Target, a glutaredoxin domain-containing protein from Armatimonadota: MKILVYSTDWCSDCVRSKRLLKREGLVFQEIDIEEVPHSEDEMKVLNGGSRKIPTILIESESGRDILIEPSDPDLKSALNRHRTNG

Starting nanobody, numbered sequentially along the chain: QVQLVESGGGSVQAGGSLRLSCAASGKTFEILAAGWFRQAPGKEREGVAALLTWPGSTYYADSVKGRFTVSLDNAKNTVYLQMNSLKPEDTALYYCAAQVDGSTVTITRKGFDYWGQGTQVTVSA

Nothing here was measured; every structure and outcome is a prediction.

## Round 1: G102L/R109S

The starting nanobody, the first template, had no reliable pose, so its CDR3 residues Gly102 and Arg109 had no known partners. Predicted affinity after G102L/R109S was about the same. Adding bulk and removing a charge left the pose unsettled, and neither swap was kept.

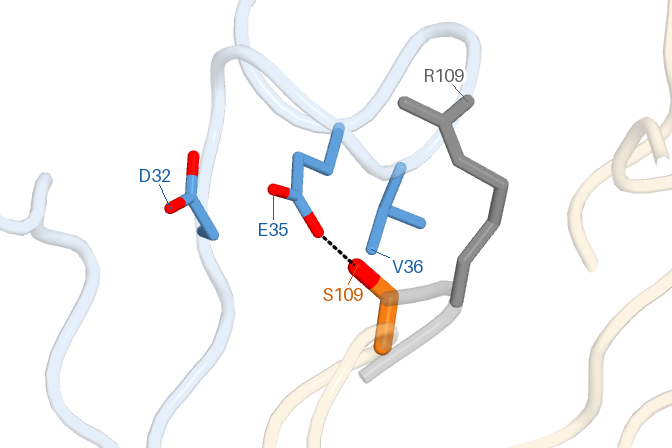
R109S near target Asp32, Glu35 and Val36, with the old binder laid onto the new pose (old side chain gray, new orange, target blue). Only one of the repeated predictions is pictured each time, with dashes for its possible hydrogen bonds; some don't hold up in repeat predictions, and the text doesn't count them.

## Round 2: L52H/Y59I/T106E

Binder Leu52 and Tyr59 in CDR2 and Thr106 in CDR3 also lacked assignable contacts. The L52H/Y59I/T106E variant was a weaker predicted binder than the template. No dependable pose emerged to explain why.

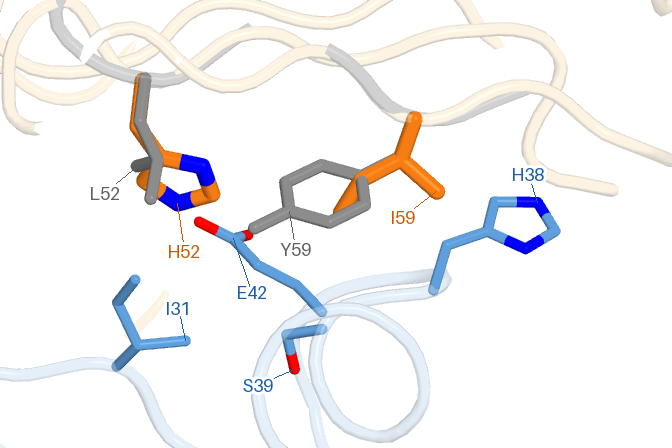
Y59I/L52H with target Ile31, His38, Ser39 and Glu42, the old binder laid onto the new pose.

## Round 3: L52T/W54D/S57H

These swaps all fell in CDR2, whose partners were still unknown. With L52T/W54D/S57H, the modelled hold on the target loosened. The loop had lost much of its hydrophobic surface, but without a trustworthy pose that was only a possible cause.

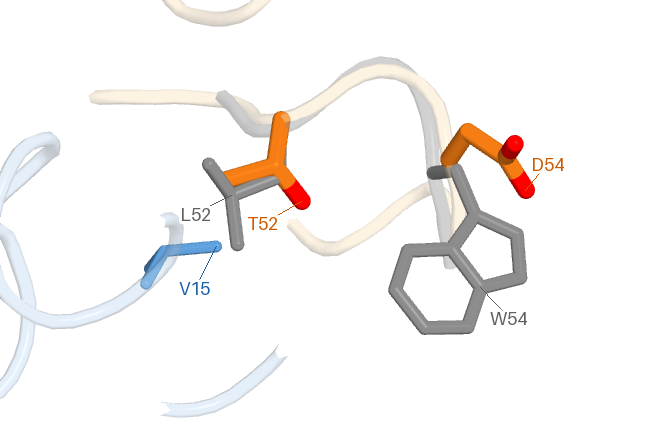
W54D/L52T with target Val15, the old binder laid onto the new pose.

## Round 4: L52Q/Y59M

Binder Leu52 and Tyr59, still unplaced, became a polar amide and a flexible thioether. The pair hurt predicted binding. Docking remained uncertain, and the effects of the swaps could not be separated.

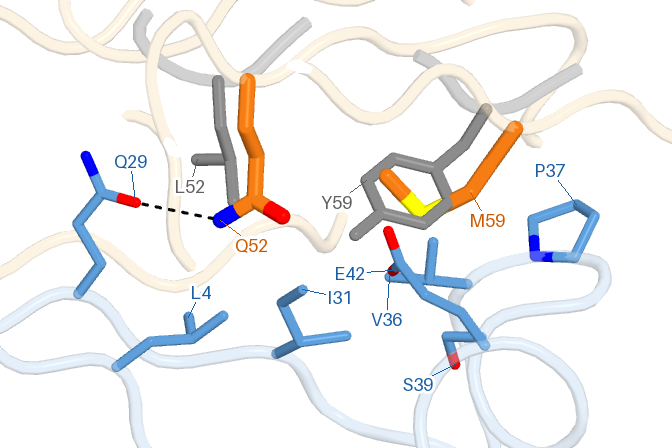
L52Q/Y59M with target Leu4, Ile31, Val36 and Glu42.

## Round 5: Y59R/G102L/S103Y

This round put a positive charge at binder Tyr59 and enlarged Gly102 and Ser103, none of which had defined contacts. Computed affinity after Y59R/G102L/S103Y fell. Again there was no reliable interface to interpret.

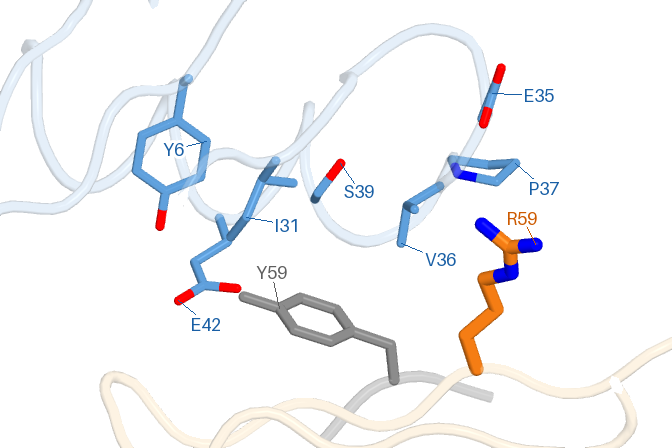
Y59R with target Ile31, Glu35, Val36 and Glu42.

## Round 6: L52T/S57G/S103P

Binder Leu52, Ser57 and Ser103 had no established partners. The L52T/S57G/S103P variant was expected to bind more weakly than the template. Glycine frees a backbone and proline restricts it, but the uncertain pose could not show whether either mattered.

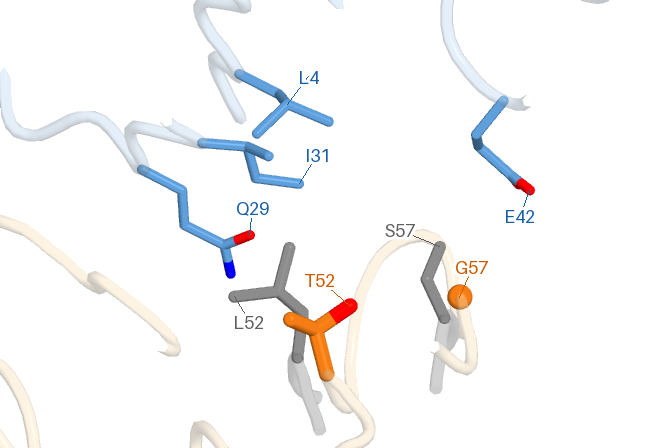
L52T/S57G with target Leu4, Gln29, Ile31 and Glu42.

## Round 7: L52N/S103K

The same unplaced Leu52 and Ser103 became asparagine and lysine. With L52N/S103K, the predicted hold was essentially unchanged. The pose stayed ambiguous, and the starting sequence remained the template.

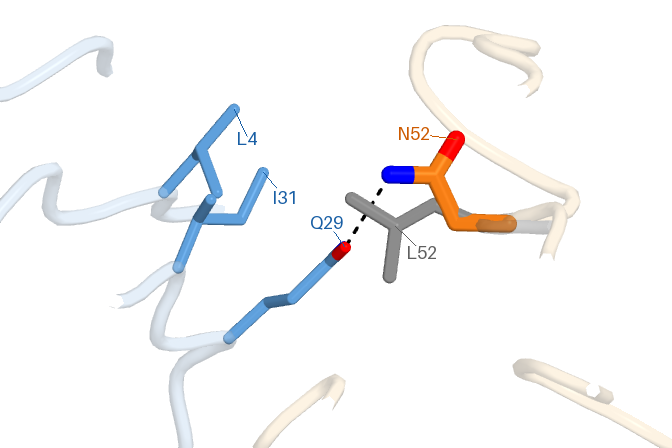
L52N with target Leu4, Gln29 and Ile31.

## Round 8: I107L/T108G

Binder Ile107 and Thr108, neighbors in CDR3 without defined contacts, both lost their beta branching. These swaps helped predicted binding, and the variant became the template.

A confident pose appeared. Leu107 made backbone-to-backbone hydrogen bonds with target Glu30 and Asp32 and packed against Ile31, while Gly108 only grazed target Asp32, Glu35 and Val36. CDR3 was pairing with a target strand, much as strands pair in a sheet. Less crowding or more backbone freedom may have allowed this, though neither swap was tested alone.

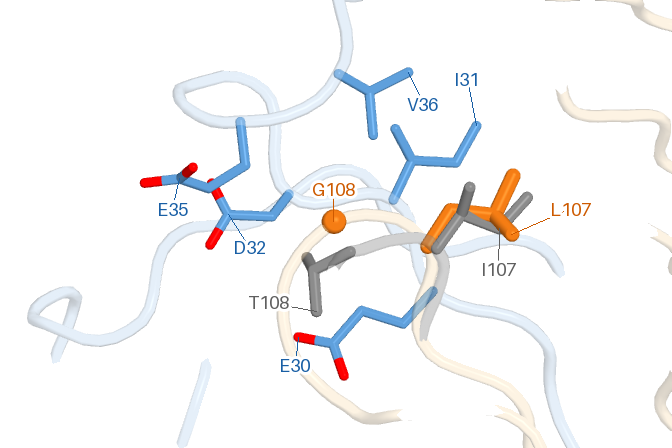
I107L/T108G with target Glu30, Ile31, Asp32, Glu35 and Val36.

## Round 9: L52K/T106I

In the template, Leu52 rested on target Leu4 and Ile31, and Thr106 packed against and hydrogen-bonded to target Glu30. Predicted affinity after L52K/T106I dropped sharply, and the pose became unreliable. Lysine brought charge to a hydrophobic patch and isoleucine lacked threonine's hydroxyl, so either could have been responsible.

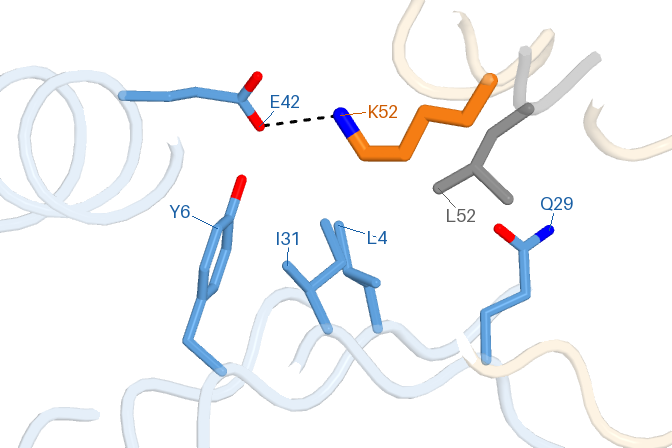
L52K with target Leu4, Tyr6, Gln29, Ile31 and Glu42.

## Round 10: W54Y/T106R

Binder Trp54 lay across target Lys2, Ile3, Leu4, Leu57 and Glu59, with a hydrogen bond to Glu59 and a backbone one to Gln29. Thr106 engaged target Glu30. The W54Y/T106R variant was a far weaker predicted binder than the template.

No convincing pose survived. Tyrosine probably covered the patch less well than the larger indole, and arginine, despite complementing Glu30 in charge, may have been too long.

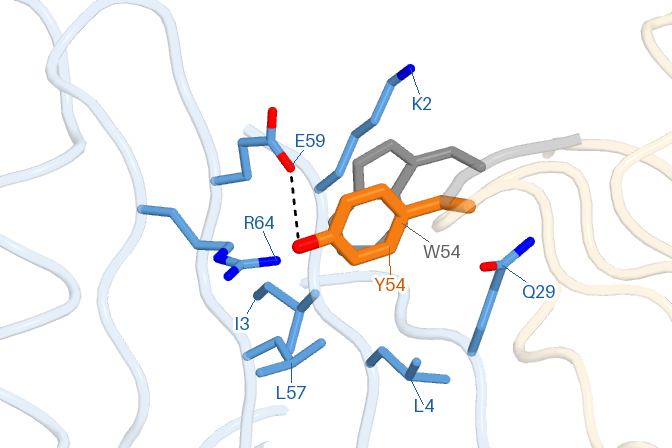
W54Y with target Lys2, Ile3, Leu4, Gln29, Leu57 and Glu59.

## Round 11: S103E/V105F

Binder Ser103 brushed target Val27, while Val105 packed on target Gln29 and paired its backbone with Glu30. With S103E/V105F, the modelled hold tightened greatly, and both swaps entered the template.

Glu103 still only brushed Val27, but Phe105 paired with the backbone of target Phe28 as well as Glu30. Binder Thr104 gained a hydrogen bond to the Phe28 backbone, and Leu107 reached target Val36. Longer strand pairing was the likely benefit, although the credit belonged to both swaps together.

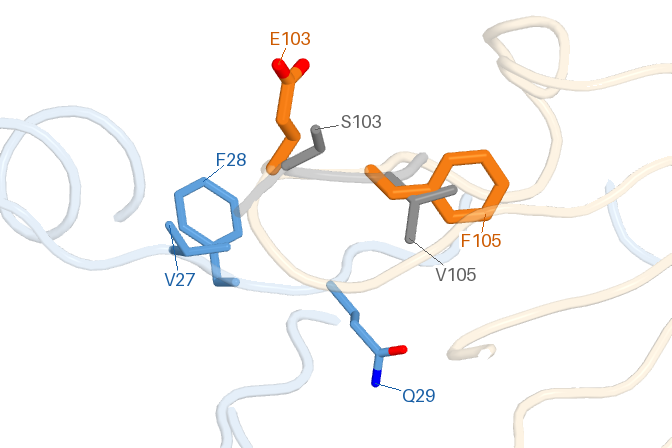
V105F/S103E with target Val27, Phe28 and Gln29.

## Round 12: S57G/F105V

Binder Ser57 hydrogen-bonded to Glu42 on a target helix, and Phe105 paired with target Phe28 and Glu30. These swaps badly hurt predicted binding.

Gly57 hardly reached Glu42, and Val105 kept the backbone link to Glu30 but not Phe28. Binder Trp54 lost its backbone bond to Gln29, Tyr59 its packing on Ile31, and Arg109 its bond to Ser7. The shorter pairing supported a role for phenylalanine, but the missing serine hydroxyl could also have been costly.

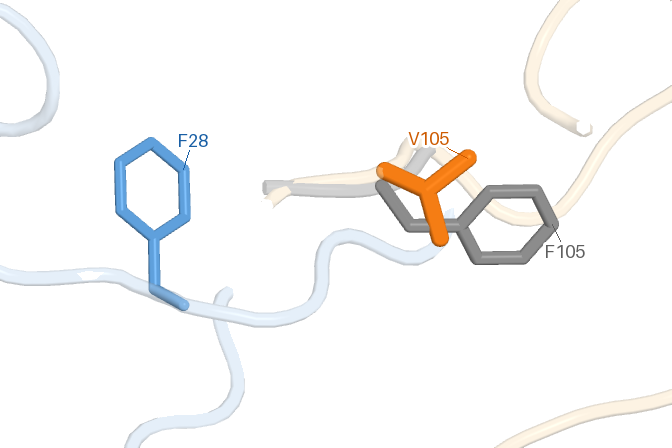
F105V with target Phe28.

## Round 13: T28S/L32E/Q99E

Binder Thr28 in CDR1 and Gln99 in CDR3 had no steady target contact, and CDR1's Leu32 only skimmed target Gln29. Computed affinity after T28S/L32E/Q99E improved, making this the new template.

The new residues touched no more than the old ones, and Trp54 lost its backbone bond to target Gln29. The contacts did not explain the gain.

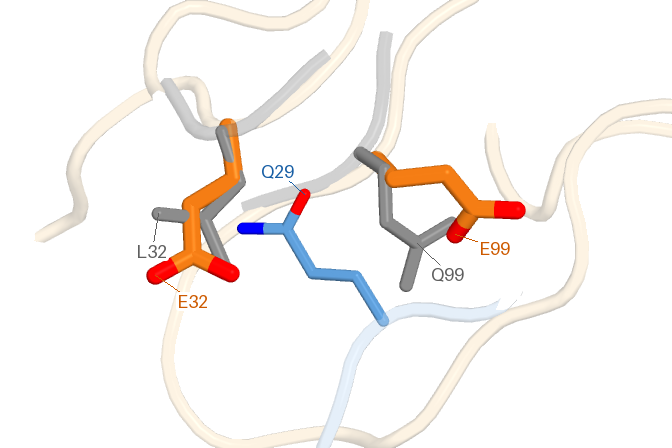
L32E/Q99E with target Gln29.

## Round 14: L107T/R109G/F112Y

Binder Leu107 paired with target Glu30 and Asp32 and packed on Ile31 and Val36. Arg109 formed salt bridges with Glu30 and Asp32, hydrogen-bonded to Ser7 and packed on Asp9 and Asp32, despite lying near the target's positive Lys18. Binder Phe112 made no lasting contact. The L107T/R109G/F112Y variant was predicted to bind far more weakly than the template.

Thr107 kept the packing but lost the Asp32 backbone bond, Gly109 merely grazed target Glu35, and Tyr112 stayed out of contact. Removing arginine from an acidic patch probably contributed. Its loss had been tolerated in round 1, but that was before any firm pose existed.

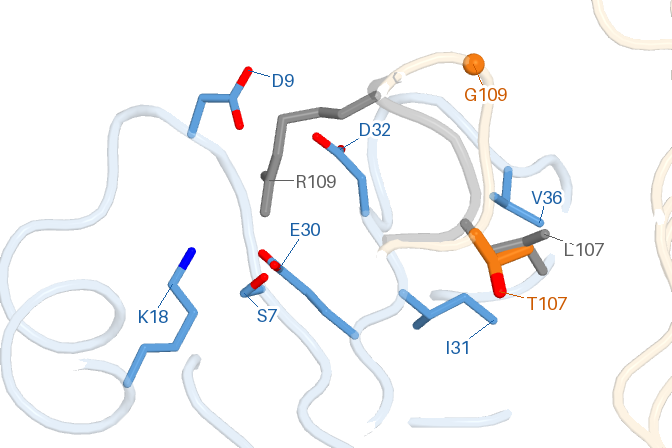
L107T/R109G with target Ser7, Asp9, Glu30, Ile31, Asp32 and Val36.

## Round 15: L52A/S57T/G108D

Binder Leu52 packed on target Leu4, Ser57 bonded to Glu42, and Gly108 lightly touched Glu35 and Val36. With L52A/S57T/G108D, the predicted hold loosened greatly.

Ala52 only grazed target Gln29, and Thr57 lost the Glu42 bond despite retaining a hydroxyl. Asp108 packed on target Glu35 and sat near Asp32, where repulsion may have displaced the loop: Leu107 lost its Asp32 bond and Val36 packing, and Arg109 left Asp9. A new salt bridge from binder Lys110 to Asp9 and the return of Trp54's Gln29 bond did not compensate.

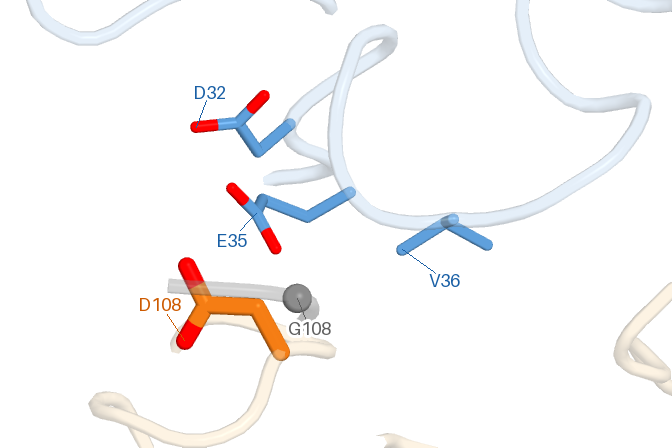
G108D with target Asp32, Glu35 and Val36.

## Round 16: L52G/Y59P/R109I

Binder Tyr59 packed on target Ile31, Val36, Ser39 and Glu42 and hydrogen-bonded to Glu42. Leu52 covered target Leu4, and Arg109 held the acidic patch. Replacing all three severely hurt predicted binding and left no credible pose. Stripping packing and charge pairing from both loops at once was the likely cause.

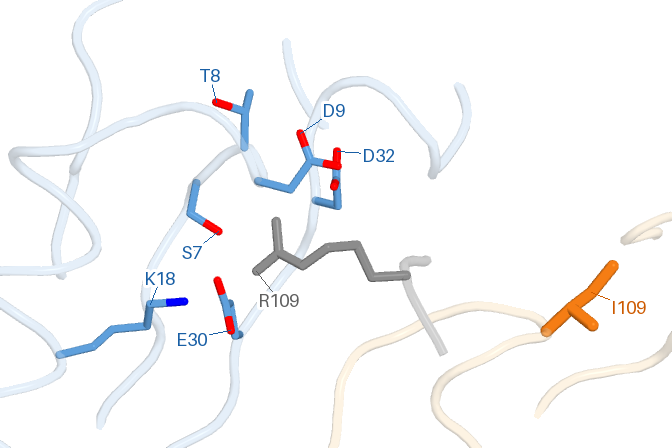
R109I with target Ser7, Asp9, Lys18, Glu30 and Asp32, the variant laid onto the earlier design's pose.

## What the predictions favor

The best design came from round 13. It carried T28S/L32E/Q99E/S103E/V105F/I107L/T108G and had a confident interface, with far better predicted binding than the start.

Final sequence: QVQLVESGGGSVQAGGSLRLSCAASGKSFEIEAAGWFRQAPGKEREGVAALLTWPGSTYYADSVKGRFTVSLDNAKNTVYLQMNSLKPEDTALYYCAAEVDGETFTLGRKGFDYWGQGTQVTVSA

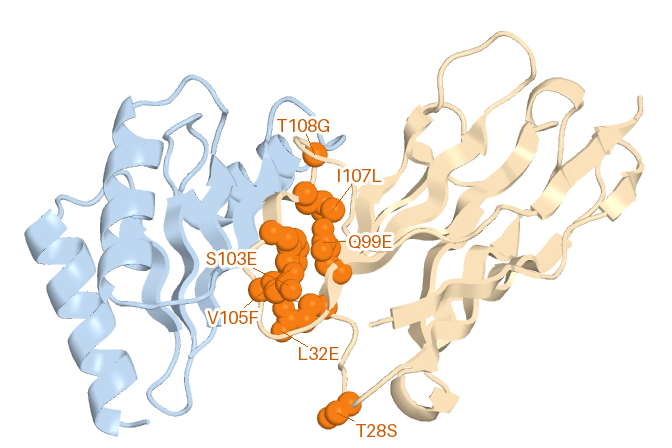
The final complex, target pale blue and binder pale orange, with side chains that differ from the start as orange spheres.

The predictions favor a CDR3 that pairs along the target strand from Phe28 to Asp32. That means phenylalanine at binder position 105, small hydroxyl side chains at 104 and 106, leucine at 107 against target Ile31 and Val36, glycine at 108, and arginine at 109 to meet target Glu30 and Asp32.

In CDR2, they favor hydrophobic Leu52, Trp54 and Pro55 over target Leu4, with the large indole reaching Leu57 and Glu59. Binder Ser57 and Tyr59 supply hydroxyls to target Glu42, and the tyrosine ring also covers Ile31 and Val36. Framework Asp62 and Lys65 add contacts with target His38 but were never varied.

The changes to avoid appear to be an acid at binder position 108, a charged or tiny residue at 52, larger side chains at 106, and loss of the Trp54 or Tyr59 rings, the Ser57 hydrogen bond or the Arg109 charge. Every swap came with others, so these preferences for individual positions remain inferences.